# Antibody Fv design against a fungal DUF967 domain protein

Target, a DUF967 domain protein from Dikarya: MSSATFKPVAKSPTDLDEILRIEESLVVPHFTTSDAFDLGLLLQTRLADASKPALISIVAPSGLAAPLSPTRTLFQCSARAGVSPDNEVWVARKAQTVFRFGVSSWYMGQKLKGDEKLFAAKFGLSPTDASKYAIHGGAVPVRVKGVEAPVAVVIVSGLSQDEDNGVVVEVLQEWIKTA

Starting Fv: VH: QVQLQESGAELVRPGASVKLSCKASGYTSKRSPMNWVKQRPGQGLEWIGNINIYSGKTNYNQKFKDKATLTVDKSSNTAYIQLSSPTSEDSAVYYCTRRLLFTYYWGQGTTLTVSA VL: DIQLTQSPALMSASPGEKVTMTCSASSSDNDMYWYQQKPRSSPKPWIYLTSNLESGVPARFSGSGSGTSYSLTISSMEAEDAATYYCQQTNKNLNTFGGGTKLELK

A model of the two together, with the target as the first chain:
Amino acid sequence: MSSATFKPVAKSPTDLDEILRIEESLVVPHFTTSDAFDLGLLLQTRLADASKPALISIVAPSGLAAPLSPTRTLFQCSARAGVSPDNEVWVARKAQTVFRFGVSSWYMGQKLKGDEKLFAAKFGLSPTDASKYAIHGGAVPVRVKGVEAPVAVVIVSGLSQDEDNGVVVEVLQEWIKTA
Amino acid sequence: QVQLQESGAELVRPGASVKLSCKASGYTSKRSPMNWVKQRPGQGLEWIGNINIYSGKTNYNQKFKDKATLTVDKSSNTAYIQLSSPTSEDSAVYYCTRRLLFTYYWGQGTTLTVSA
Amino acid sequence: DIQLTQSPALMSASPGEKVTMTCSASSSDNDMYWYQQKPRSSPKPWIYLTSNLESGVPARFSGSGSGTSYSLTISSMEAEDAATYYCQQTNKNLNTFGGGTKLELK
Repeated sequence: MSSATFKPVAKSPTDLDEILRIEESLVVPHFTTSDAFDLGLLLQTRLADASKPALISIVAPSGLAAPLSPTRTLFQCSARAGVSPDNEVWVARKAQTVFRFGVSSWYMGQKLKGDEKLFAAKFGLSPTDASKYAIHGGAVPVRVKGVEAPVAVVIVSGLSQDEDNGVVVEVLQEWIKTA
Repeated sequence: QVQLQESGAELVRPGASVKLSCKASGYTSKRSPMNWVKQRPGQGLEWIGNINIYSGKTNYNQKFKDKATLTVDKSSNTAYIQLSSPTSEDSAVYYCTRRLLFTYYWGQGTTLTVSA
Repeated sequence: DIQLTQSPALMSASPGEKVTMTCSASSSDNDMYWYQQKPRSSPKPWIYLTSNLESGVPARFSGSGSGTSYSLTISSMEAEDAATYYCQQTNKNLNTFGGGTKLELK
């Protein structure tokens, strides 16, 4: 199924300082709904020939900064046919991690060695609230110059978590290079 | 599929202004500029500059700043290069190229001949 | 501005020989791209991000390098590999090409 035209996703780094350095470099001068649409289409193009379908989502906060606040969808699309409804659950969970902690869901997973029970305990989360987060790679913050909190989150769900994170980072880096 | 269609070959006299075109079709990122590249017969590739089709923002190789003017028609997704006061040194193939993700897509090239 | 110096400008190889050509950069913070060009054809993307082969490029090709020193290698020359090879770097939408290495079949 995977075509010879799909370029492999580079492995995501596992060193926490390197992950943060990369994410801190993912800063744009502005991030409009037009930017989100264009970035979403670029992600769709990147993932169209992948061996597995993936759900692409770009979300923003809908006003409140509190944990688990509602989000506003700026872009959502299947990269190809075959995404499942469960991918939407993963997208929502990964996004909440980024909005709360200001780092990628990959960073949180690496910091906690994938231990979701440790995550819940460390942050005092009830089982119900813990289920609304994910520490699996694939959600990455978008930051605007001069704004301290992420203005949006870019999410991919459907490949391995390493690949989900890697593809978002590489497309954001490409996006920024062409600004 | 990204496709770049360049205008046809041109034969001009020295000093006669010339304008070459490159029409983009398929997916086109608003951020990825159209690049222009010159290649004289038997010689290497020289980057002239680029222009963002959506915004009109330009970047020029200093060597070509006074020779080339890059413009766009956003409604037709077409980029242009205009060469001022052409001489025989401007005889070359002119390519347009743009980057999408990690790949550069190239037009077929336009041959410009400047002759008396 | 980036300057790229390719070496050698011209080389020959017999079928089966290993071929290595180099591209030296004046700046160390960019990825390297390589193109193959045959007469009367536009340049074809060949290697992206220093070491990754474009789709359809034979496995006998490889790219390597870091910092200011990069290379393209053909493990075993074939007749179809005779072409001119260009390196390229891009930095903040500014582009530079090397002068090219012409590879001829001996």

The site was mostly helical, formed by target Asp38, Leu41, Leu42, Thr45 and Arg46 together with Val171, Glu174, Trp175, Lys177 and Thr178. Loop residues Ala4, Lys7 and Ala179 bordered it. Numbering is sequential along each chain rather than by an antibody scheme, and residues without a VH or VL label belong to the target. All structures and binding effects here were predicted, and experiments might disagree with them.

## The CDR-H3 loop

VH p.Arg99Met was predicted to be strongly deleterious. The arginine had formed a salt bridge with Glu174, and with methionine there the Fv had no reliable binding pose. Methionine is long but uncharged, which suggests that pairing with this acid mattered.

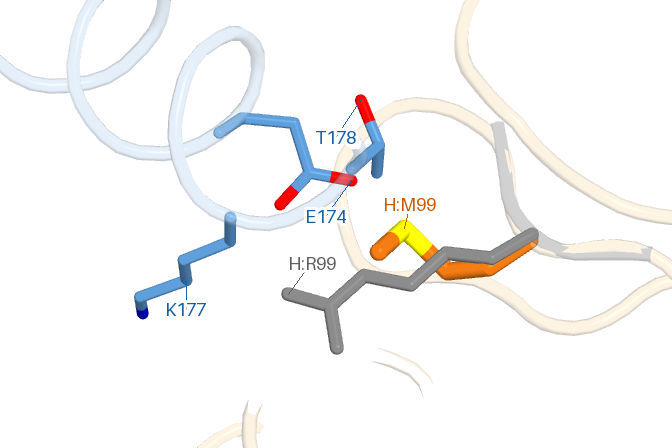
VH p.Arg99Met, laid onto the earlier pose near Glu174, Lys177 and Thr178, with the old side chain gray, the new one orange and target residues blue. The close-ups each come from a single predicted structure, whose polar contacts are dashed; the text follows the consensus of the predictions, so the two can differ.

With VH p.Phe102Tyr, the modelled interface deteriorated. Both rings rested against Glu170, and the mutant added packing between VH Leu100 and Leu42. These contacts did not explain the added hydroxyl's cost.

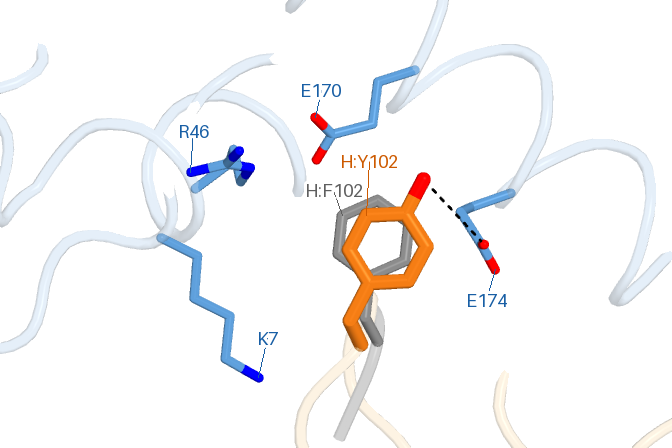
VH p.Phe102Tyr with Lys7, Arg46, Glu170 and Glu174.

VH p.Leu100Tyr made the modelled interface deteriorate sharply. The leucine had only grazed Leu42, Thr45 and Glu174, yet the mutant could not be placed with confidence. There may have been too little room for the larger ring. The starting Fv remained the best design so far.

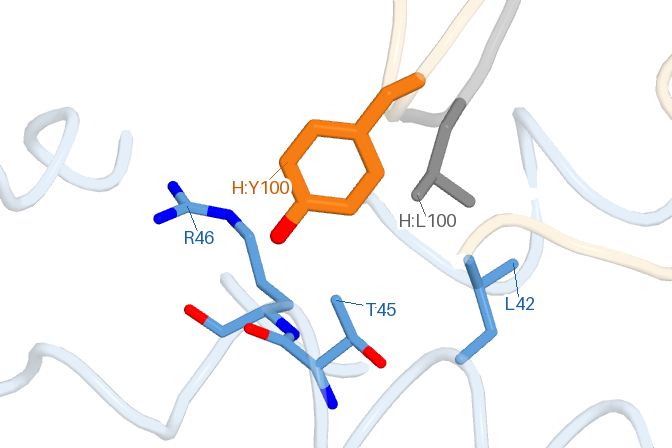
VH p.Leu100Tyr with Leu42, Thr45 and Arg46.

## CDR-H2 and the VL loops

Together, VH p.Thr58Ile and VL p.Leu94Arg were predicted to be neutral. Neither position held a steady target contact before or after. A salt bridge appeared between VL Asp31 and Lys177 without a net benefit, and the pair was not kept.

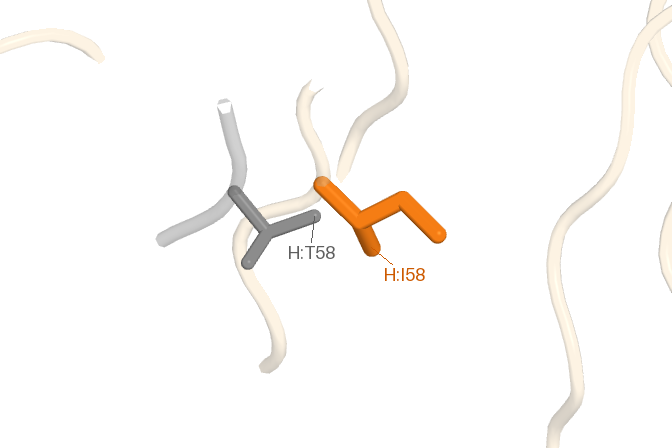
VH p.Thr58Ile, with no target residue close enough to draw.

VL p.Met32Phe was predicted to be beneficial and became the best design so far. Neither side chain contacted the target consistently, but the backbones of VH Leu101 and VH Phe102 gained hydrogen bonds to Glu174, while VH Thr103 exchanged its hydrogen bond to Lys7 for packing. The new ring may have acted indirectly, by adjusting how CDR-H3 sat.

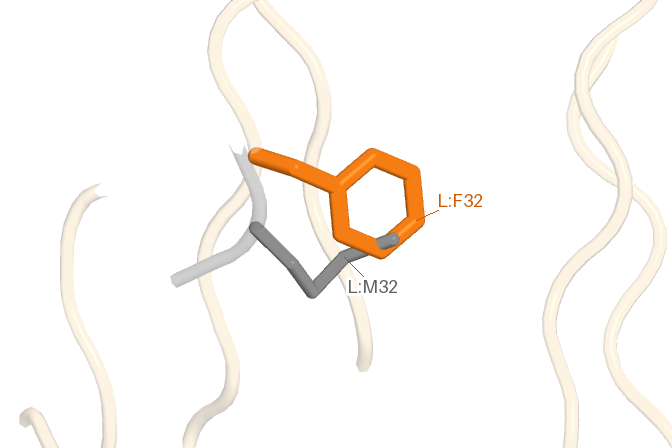
VL p.Met32Phe, with no target residue near enough to show.

## CDR-H1 and CDR-H3 on the helices

VH p.Ser29Phe left the modelled interface about as good as before and was not retained. The serine had only brushed Asp38 in the best design so far, whereas phenylalanine packed against Leu42, Trp175 and Thr178. VH Arg31 also gained packing on Thr178, and VH Thr103 regained its hydrogen bond to Lys7. A ring evidently fitted this largely nonpolar patch, but the added contact brought no clear gain.

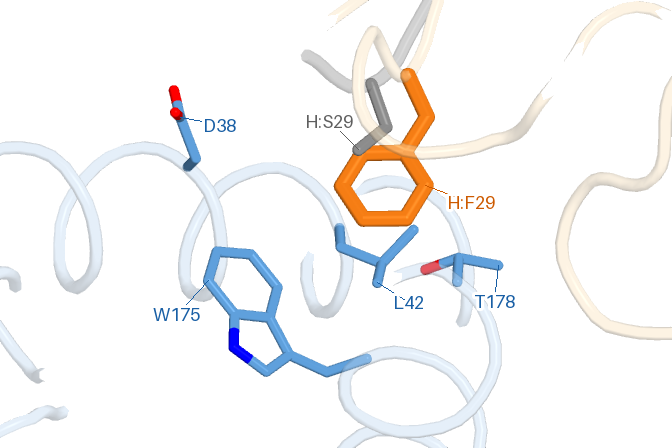
VH p.Ser29Phe with Asp38, Leu42, Trp175 and Thr178.

The prediction for VH p.Leu101Ser was strongly deleterious. The leucine had packed against Leu42, Thr45 and Arg46 while its backbone bonded to Glu174. With serine, no dependable pose emerged. A small polar side chain probably could not replace that hydrophobic cover.

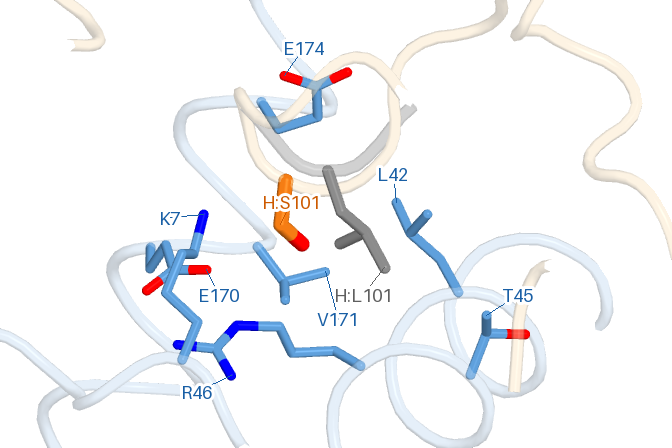
VH p.Leu101Ser with Leu42, Thr45, Arg46, Glu174 and neighbouring target residues.

When VH p.Arg31Lys was combined with VH p.Arg99Pro, the modelled interface deteriorated severely. VH Arg31 had bonded to the Trp175 backbone and packed on Trp175 and Ala179. VH Arg99 had paired with Glu174 and packed on Thr178, despite the like charge of nearby Lys177. The mutant adopted a different pose in which neither new residue held a steady contact. Losing the Glu174 salt bridge would fit the methionine result, but the two substitutions' effects could not be separated.

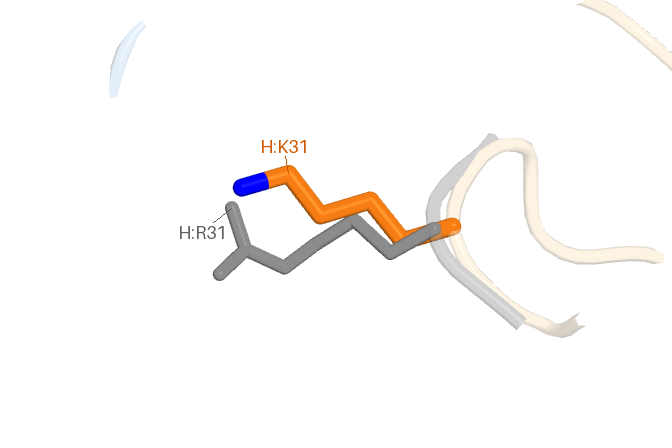
VH p.Arg31Lys, with the old binder laid onto the new pose and no target residue close enough to draw.

Pairing VH p.Ser29Tyr with VH p.Thr58Ile improved the modelled interface, and both were carried forward in the best design so far. The tyrosine packed on Leu42 and Trp175, which serine had not reached, while VH Ile58 made no steady contact. VH Arg31 left the Trp175 backbone for a hydrogen bond to the Ser34 backbone and a salt bridge with Asp38, and VL Asn93 lost its bond to the Ala179 backbone. Tyrosine offers a polar hydroxyl as well as a ring, but neither substitution was tested alone, so the gain belonged to the pair.

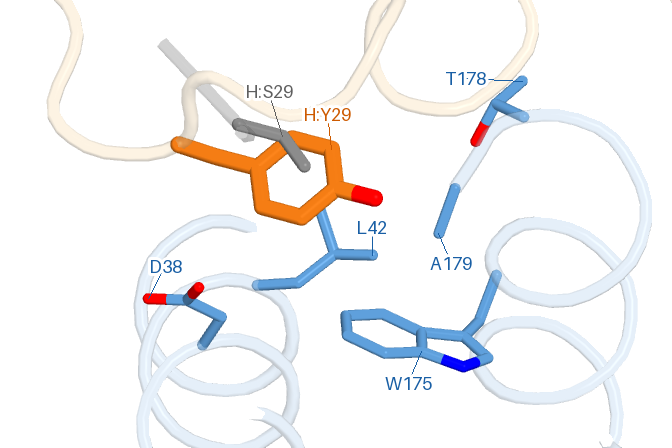
VH p.Ser29Tyr with Asp38, Leu42, Trp175, Thr178 and Ala179.

VH p.Phe102Trp was neutral in the predictions and was set aside. Like phenylalanine, tryptophan packed on Arg46, Glu170 and Glu174 and kept the backbone hydrogen bond to Glu174. The larger ring found no new partner.

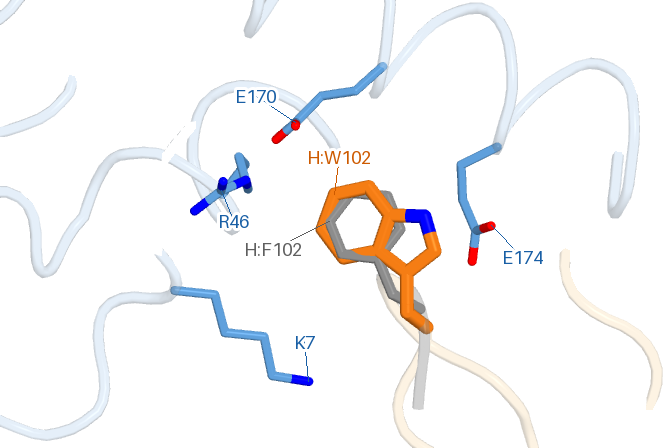
VH p.Phe102Trp with Lys7, Arg46, Glu170 and Glu174.

A strongly deleterious effect was predicted for VH p.Leu101Asp. Aspartate formed salt bridges with Lys7 and Arg46 but gave up the leucine's packing on Leu42, Thr45 and Arg46. The backbone bonds from VH positions 101 and 102 to Glu174 also disappeared, as did the contacts of VH Arg31 with Ser34 and VH Arg99 with Thr178. Taken with the serine mutant, this suggested a need for hydrophobic bulk that charge pairing could not meet.

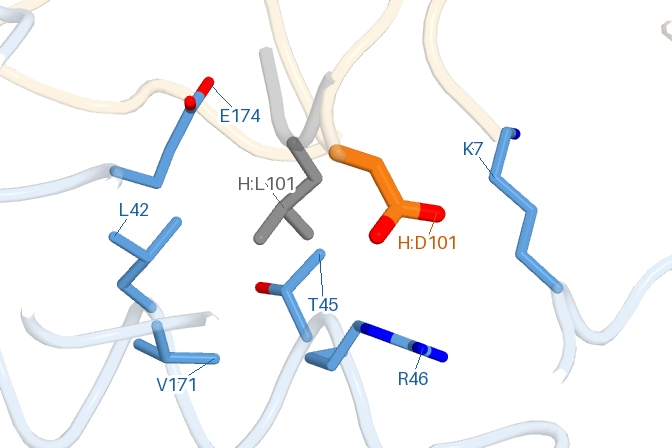
VH p.Leu101Asp with Lys7, Leu42, Thr45, Arg46, Val171 and Glu174.

## Around the charged rim

VH p.Ser55Asp was predicted to be neutral and was not kept. This CDR-H2 position had no steady target contact with either residue, so the added charge apparently had nothing to act on.

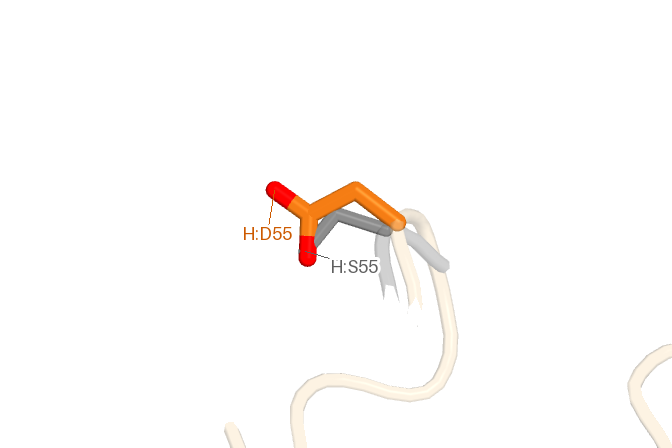
VH p.Ser55Asp, with no target residue close enough to draw.

The modelled interface deteriorated with VL p.Asp31His. Aspartate had packed against Lys177 and formed a salt bridge with it, whereas histidine scarcely reached it. VH Leu101 lost its backbone bond to Glu174, and the VH Arg31–Ser34 and VH Arg99–Thr178 contacts went too. New contacts from VH Thr28 to Thr45, and from VH Tyr29 and VH Asn52 to Thr178, did not compensate. An acid probably suited Lys177 better than a mostly uncharged ring.

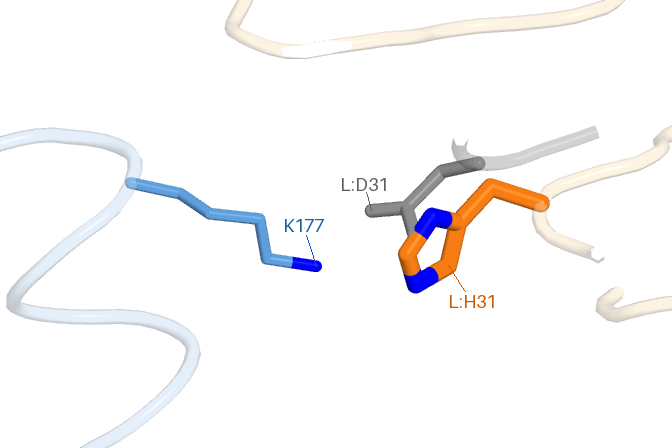
VL p.Asp31His with Lys177.

VL p.Glu54Tyr came out neutral in the model and was not adopted. The glutamate's salt bridge with Lys7 gave way to tyrosine packing on Ser3 and Ala4. VH Thr103 and VL Tyr48 also reached Ala4, and VH Phe102 reached Lys7, while VL Asp31 lost its packing on Lys177. Packing near the target's N terminus seemed to offset the lost charge pair.

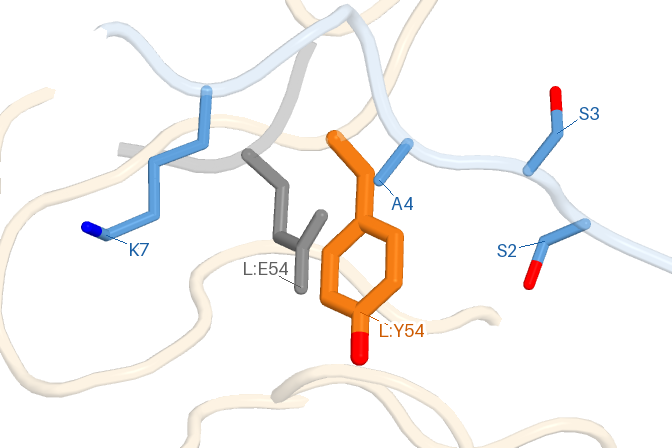
VL p.Glu54Tyr with Ser2, Ser3, Ala4 and Lys7.

VH p.Phe102Gly was predicted to be beneficial and was kept. Glycine gave up the ring's packing on Arg46, Glu170 and Glu174 but preserved the backbone hydrogen bond to Glu174. VH Tyr27 gained packing on Leu41 and Leu42 and a bond to the Leu42 backbone, while VH Arg31 released Ser34, Asp35 and Asp38. Since neither tyrosine nor tryptophan had helped here, the ring may have been dispensable, and removing it may have let CDR-H1 settle against the helix.

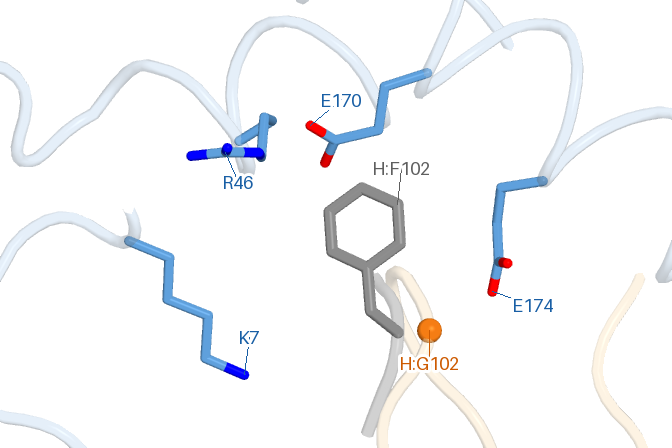
VH p.Phe102Gly with Lys7, Arg46, Glu170 and Glu174.

## The assembled interface

This mutant was the best overall, carrying VH p.Ser29Tyr, VH p.Thr58Ile, VH p.Phe102Gly and VL p.Met32Phe. Its interface was modelled with confidence and predicted to be much better than the starting one.

Final Fv: VH: QVQLQESGAELVRPGASVKLSCKASGYTYKRSPMNWVKQRPGQGLEWIGNINIYSGKINYNQKFKDKATLTVDKSSNTAYIQLSSPTSEDSAVYYCTRRLLGTYYWGQGTTLTVSA VL: DIQLTQSPALMSASPGEKVTMTCSASSSDNDFYWYQQKPRSSPKPWIYLTSNLESGVPARFSGSGSGTSYSLTISSMEAEDAATYYCQQTNKNLNTFGGGTKLELK

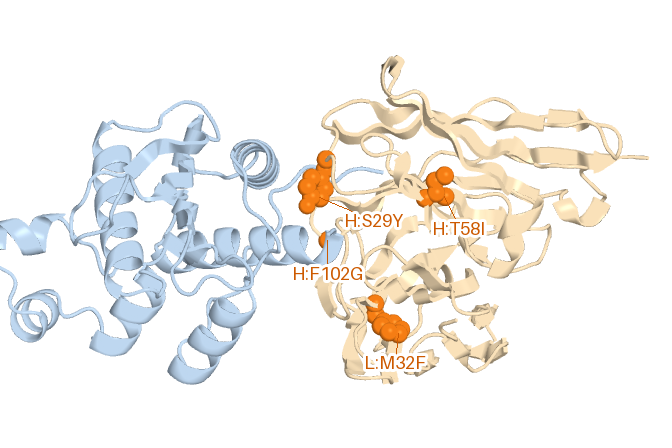
The final complex, with the target pale blue, the binder pale orange and side chains that differ from the start as orange spheres.

## What the target wants

The predictions favored a hydrophobic leucine at VH 101 against Leu42, Thr45 and Arg46. They also favored holding Glu174 through VH Arg99 and the backbone of VH 101 and 102, with glycine the best residue tried at 102. On the rim, an acid at VL 31 suited Lys177. Phenylalanine at VL 32 helped without a steady contact of its own.

In the final model, VH Tyr27 covered Leu41, Leu42 and Thr45, and VH Tyr29, introduced alongside VH Ile58, packed on Leu42 and Trp175 and hydrogen-bonded to Thr178. VH Lys30 paired with Asp38, and VH Arg31 was back against Trp175. VL Tyr48 and VL Glu54 met Lys7, although that salt bridge appeared replaceable.

The predictions argued most strongly against losing the arginine at VH 99, placing a small polar or acidic residue at VH 101, and putting tyrosine at VH 100. Tyrosine at VH 102 and histidine at VL 31 were also disfavored.